# Designing a minibinder for Ycf3

The target is photosystem I assembly protein Ycf3, from Pentapetalae.

Target sequence: MGRSSAQSEGNYAEALQNYYEAMRLEIDPYDRSYILYNIGLIHTSNGEHTKDLEYYCRALERNPFLPQAFNNMVVICHYVRLSPL

Starting binder: MSESAKFVLRIADKLESILERFNRGVSEQFEKVKNAKNREEAEKALDKIEKIGDQFRKDLEEIIKELESD

None of these binders has been made or tested; all structures and outcomes are computed predictions.

## Around the target's Pro64–Phe65 loop, and beyond

Does Val26Ile leave predicted binding better or worse than in the starting design?

Result: Neither; it looks about equal. Both side chains rest against target Phe65, so the extra carbon apparently adds little. The starting design remains the incumbent, the best so far, on which each variant is built.

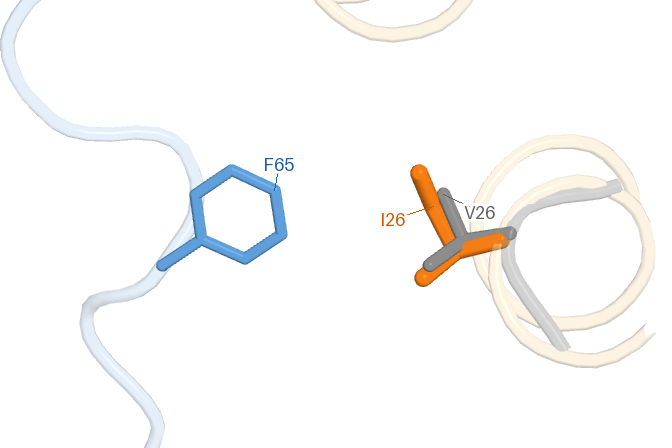
Val26Ile beside target Phe65, with the old binder overlaid on the new pose (old side chain gray, new orange, target blue). Only one of the repeated predictions is pictured each time, with dashes for its possible hydrogen bonds; the text follows the consensus of the predictions, so the two can differ.

Suppose Ala12His and Phe56Val are both present. Is the binder predicted to be poorer?

Result: Yes, far poorer. In the incumbent, Ala12 touches target Cys77, and Phe56 covers target Leu60 and Pro64. The variant cannot be placed reliably. Crowding at 12 and lost hydrophobic coverage at 56 are both plausible causes.

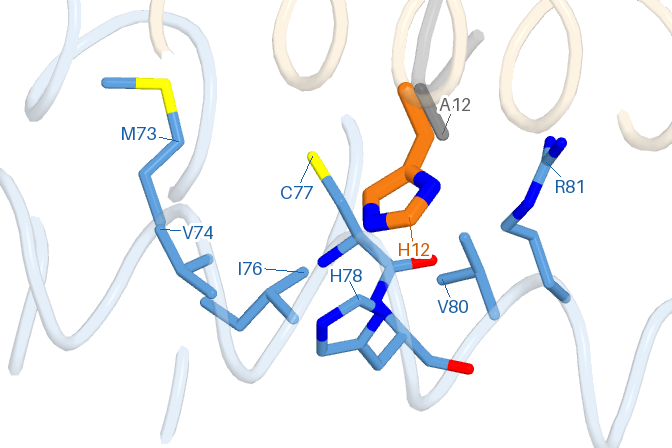
Ala12His, overlaid on the earlier pose, near target Met73, Cys77 and Val80.

Does Arg39Glu weaken the modelled interaction?

Result: No, it tightens, and this variant becomes the incumbent. Neither residue at this position in binder helix 2 steadily contacts the target. Elsewhere, binder Asn23 meets target Phe70, and binder Glu61 nears the like-charged target Glu61. The contacts don't clearly explain the gain.

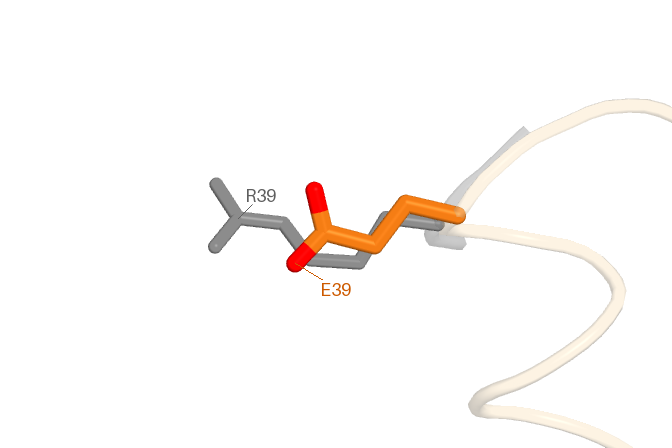
Arg39Glu, with no target residue close enough to draw.

Does Phe22Tyr impair predicted binding?

Result: Yes, it does. Binder Phe22 nestles against target Pro64, Phe65 and Phe70. Tyrosine hydrogen-bonds to the Pro64 backbone but loses Phe65, as does binder Val26. The new bond seems a poor trade for that hydrophobic packing.

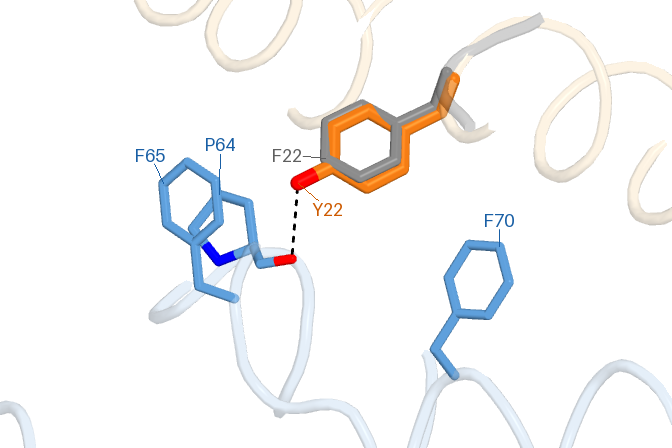
Phe22Tyr among target Pro64, Phe65 and Phe70.

Is binding expected to be better or worse with Arg57Tyr?

Result: Far worse. Binder Arg57 lies along target Glu61 and Pro64, while tyrosine keeps only Glu61. Among other shifts, binder Phe22 and Asn23 lose target Phe70. A rigid ring may not follow this surface as flexible arginine does.

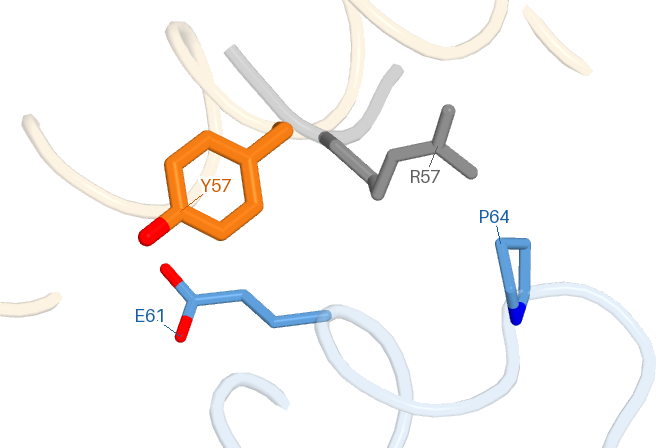
Arg57Tyr beside target Glu61 and Pro64.

## The target helices around Val80 and Glu54

Suppose the binder carries Val8Asn. Does its predicted binding suffer?

Result: Yes, severely. Binder Val8 makes a nonpolar contact with target Val80, whereas asparagine hydrogen-bonds to target Thr50 instead. Binder Ala12 picks up Val80, yet position 8 still appears to need a hydrophobic side chain.

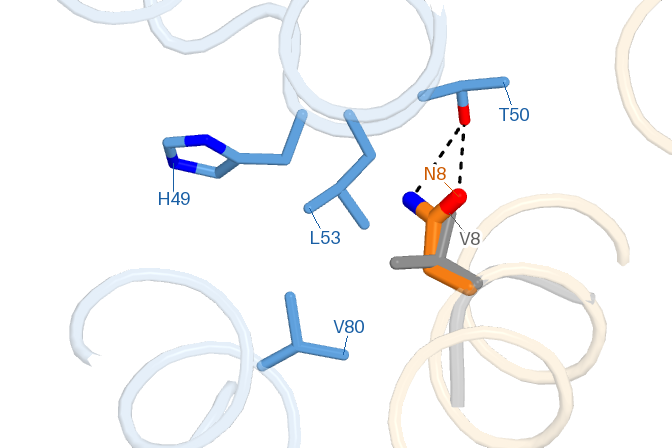
Val8Asn near target Thr50, Leu53 and Val80.

Does Glu68Gln weaken the computed interaction?

Result: No, it is essentially unaffected, and the incumbent stays. Binder Glu68 forms a salt bridge with target Arg58 but sits near the negative target Glu54. Neutral glutamine gives up the bridge and hydrogen-bonds to Glu54, so loss and relief may cancel.

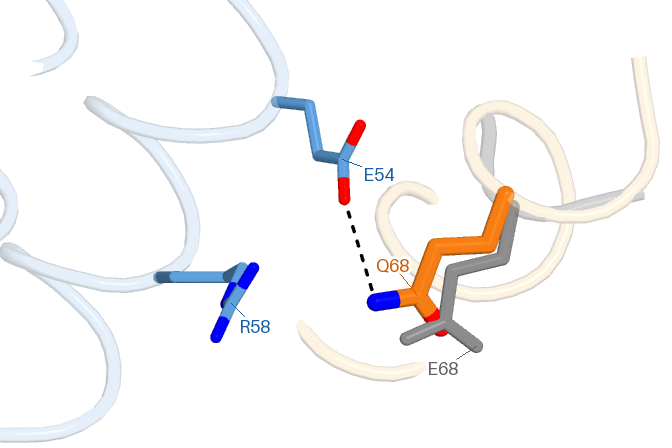
Glu68Gln with target Glu54 and Arg58.

Is Glu16Trp predicted to impair binding?

Result: No, binding looks about the same, and the mutation is not kept. Binder Glu16 forms a salt bridge with target Arg81, while tryptophan lies across target Cys77, His78 and Arg81. Broader packing seems to make up for the lost charge pair.

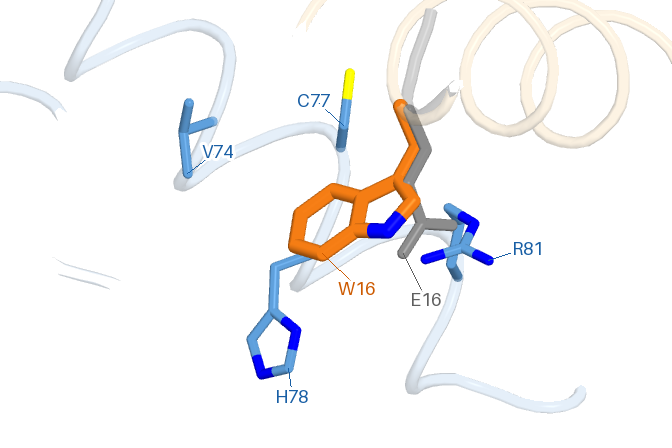
Glu16Trp near target Cys77, His78 and Arg81, with the old binder overlaid on the new pose.

Do Leu9Ile and Ile11Trp together make predicted binding better or worse?

Result: Far worse. The incumbent's Leu9 touches target Val80 and Arg81, and its Ile11 only grazes target Leu53. No dependable arrangement emerges for the variant. Tryptophan's bulk or isoleucine's branching could be responsible, but neither is tried alone.

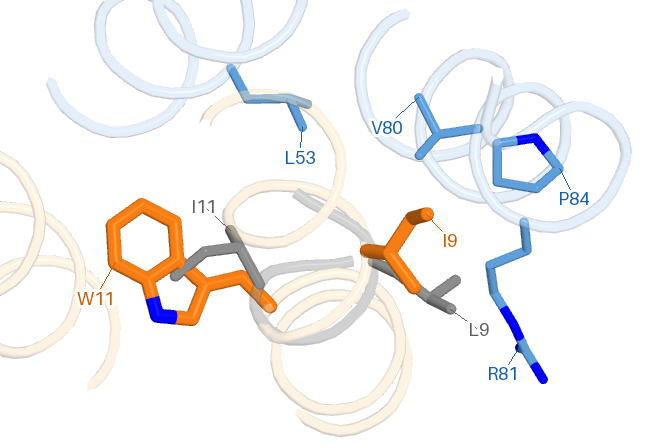
Leu9Ile and Ile11Trp with target Leu53, Val80, Arg81 and Pro84.

Suppose Glu68Tyr is introduced. Should we expect a poorer binder?

Result: Yes, a much poorer one. Tyrosine leans on target Glu54 and forfeits the salt bridge to target Arg58. Glutamine loses that bridge harmlessly, so the likelier problem is the ring's bulk or the missing hydrogen bond to Glu54.

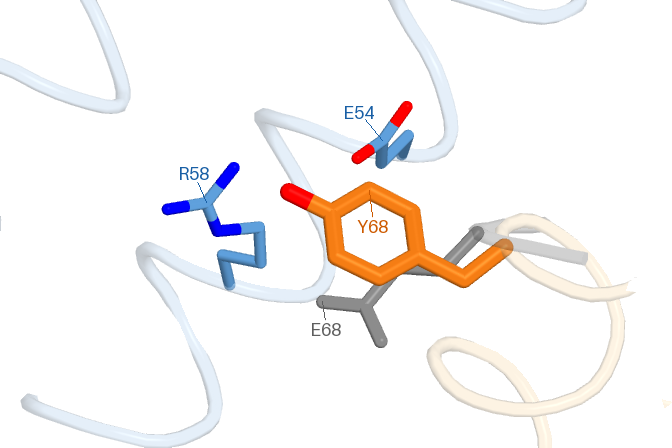
Glu68Tyr beside target Glu54 and Arg58.

Does Ala12Val weaken the predicted interaction?

Result: No, it strengthens, and Val12 joins Glu39 in the incumbent. Valine keeps alanine's contact with target Cys77 and also reaches target Val80, which binder Val8 and Leu9 relinquish. Farther away, binder Ile49 gains target Phe65. A slightly larger nonpolar group probably fills the space at 12 better.

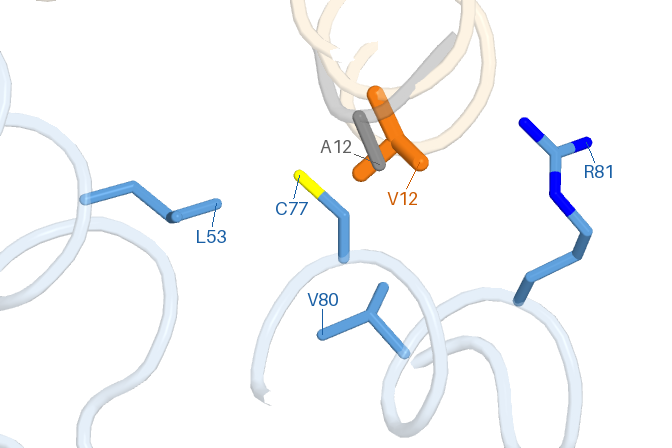
Ala12Val among target Leu53, Cys77, Val80 and Arg81.

## The target surface from Phe70 to Thr50

Do Val26Glu and Phe56Leu together impair modelled binding?

Result: Yes, greatly. Binder position 26 still touches target Phe65, but now sets a charge against the ring. Binder Phe56 spans target Leu60, Pro64 and Phe70, while leucine reaches only Pro64. Either change could undermine this hydrophobic patch.

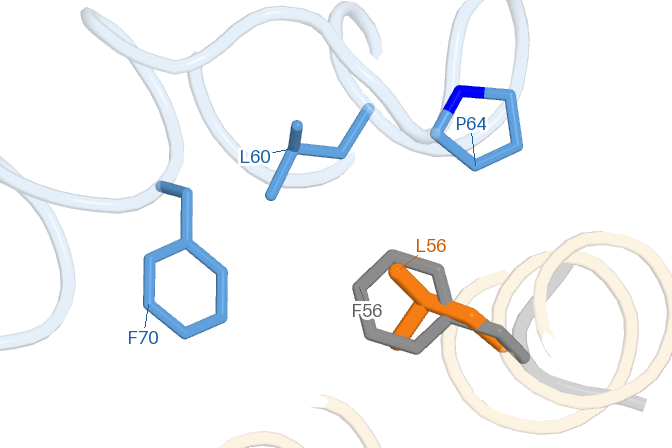
Phe56Leu with target Leu60, Pro64 and Phe70.

Does Phe22His leave predicted binding better or worse than the incumbent's?

Result: Far worse. Histidine keeps phenylalanine's contacts with target Phe65 and Phe70, but swaps packing against target Pro64 for a hydrogen bond to its backbone. As with tyrosine, a more polar ring seems ill-suited here, even when it finds a partner.

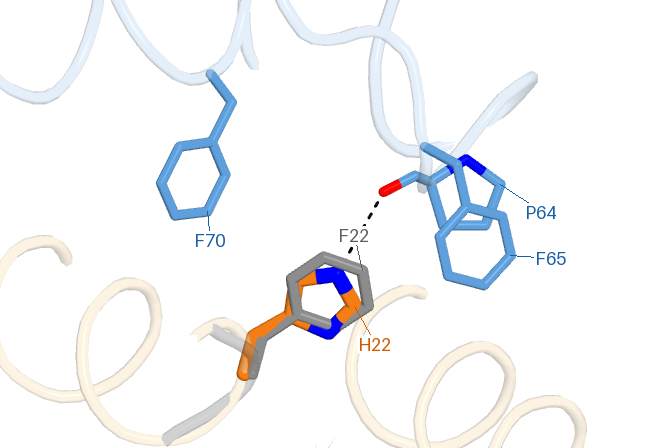
Phe22His among target Pro64, Phe65 and Phe70.

Suppose Arg57Thr and Ile64Val arrive together. Is a poorer binder predicted?

Result: Yes, a poorer one. Threonine retains arginine's contacts with target Glu61 and Pro64. Valine keeps isoleucine's contacts with target Cys57 and Arg58 but loses target Glu61, as does binder Leu60. Shorter side chains may loosen the fit, though the blame cannot be divided.

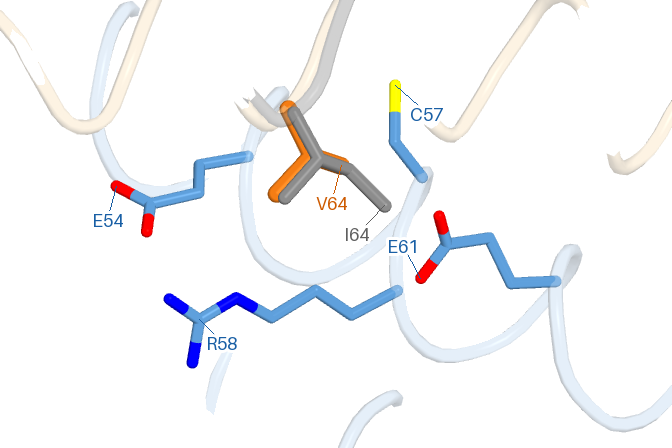
Ile64Val near target Cys57, Arg58 and Glu61.

Does Arg57Tyr weaken the computed interaction now that the binder has Val12?

Result: Yes, sharply again. Tyrosine once more holds target Glu61 and loses target Pro64. Binder Ile49 and Phe56 also slip off target Phe65 and Phe70, respectively, suggesting that the ring disturbs packing around the loop.

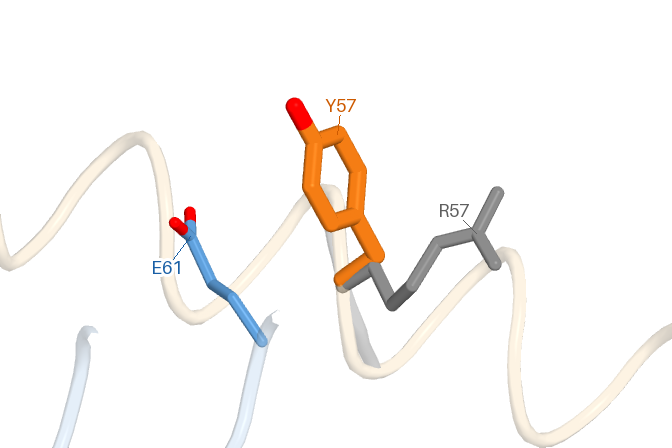
Arg57Tyr beside target Glu61, with the old binder overlaid on the new pose.

Is Leu15Trp expected to impair binding?

Result: Yes, severely. Binder Leu15 sits among target Leu53, Cys57, Met73 and Cys77. The variant's placement is too uncertain to read contacts from, but tryptophan is probably too large for this nonpolar pocket.

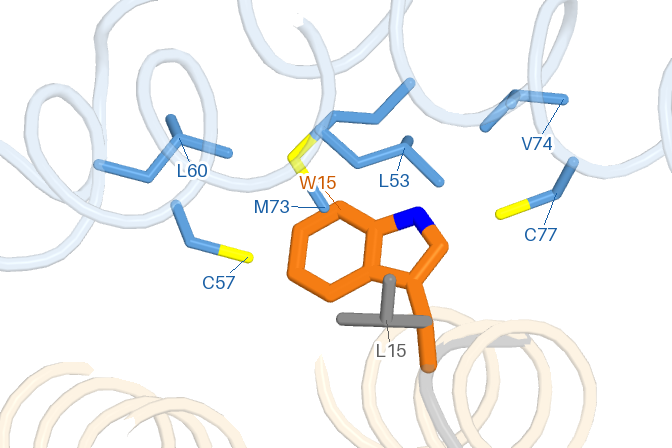
Leu15Trp, overlaid on the earlier pose, among target Leu53, Cys57, Met73 and Cys77.

With Leu46Ala and Leu67Phe, is predicted binding better or worse?

Result: Better, and both mutations enter the incumbent. Binder position 46 has no stable target contact before or after. At 67, leucine touches only target Glu54, while phenylalanine adds target Thr50 and Leu53. Binder Val8 also gains target Thr50 and Val80, though binder Val26 loses target Phe65. The ring's reach is a plausible explanation, but neither mutation is tested separately.

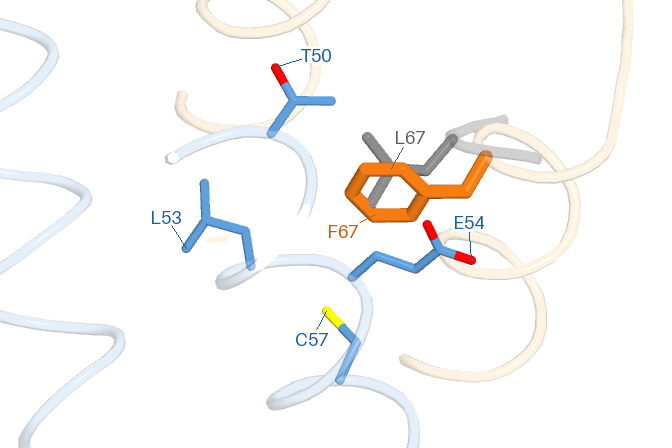
Leu67Phe with target Thr50, Leu53, Glu54 and Cys57.

## The whole interface

The best design combines Ala12Val, Arg39Glu, Leu46Ala and Leu67Phe. It is predicted to bind far better than the start, with a confidently modelled interface.

Final binder: MSESAKFVLRIVDKLESILERFNRGVSEQFEKVKNAKNEEEAEKAADKIEKIGDQFRKDLEEIIKEFESD

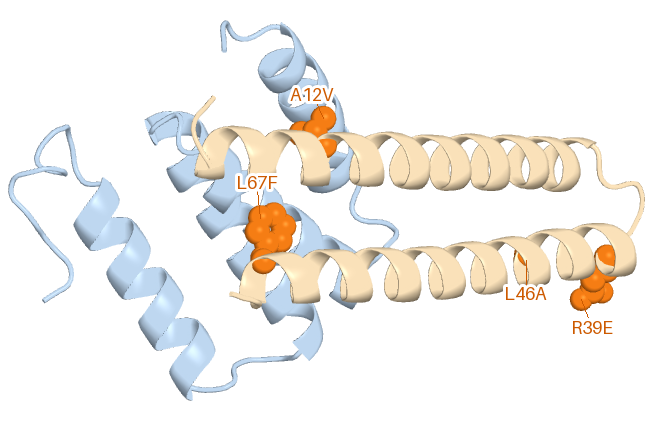
The final complex, with the target pale blue, the binder pale orange and side chains that differ from the start as orange spheres.

The predictions favor hydrophobic side chains of carefully matched size. On binder helix 1, that means valines at 8 and 12 near target Val80, Leu15 in the pocket beside target Met73, and Phe22 against the target's Pro64–Phe65 loop. On helix 2, they favor flexible Arg57 along target Glu61 and Pro64, together with Phe56, Ile64 and Phe67, although the evidence for those three comes from paired mutations.

The salt bridges tested look more negotiable. Binder Asp13 and Glu16 pair with target Arg81, and binder Glu68 with target Arg58, but tryptophan at 16 or glutamine at 68 is predicted to serve about equally well.

The predictions argue against polar replacements at binder positions 8 and 22, tryptophan at 15, and tyrosine at 57 or 68. On this target's nonpolar patches, they favor keeping close packing over trading it for a hydrogen bond.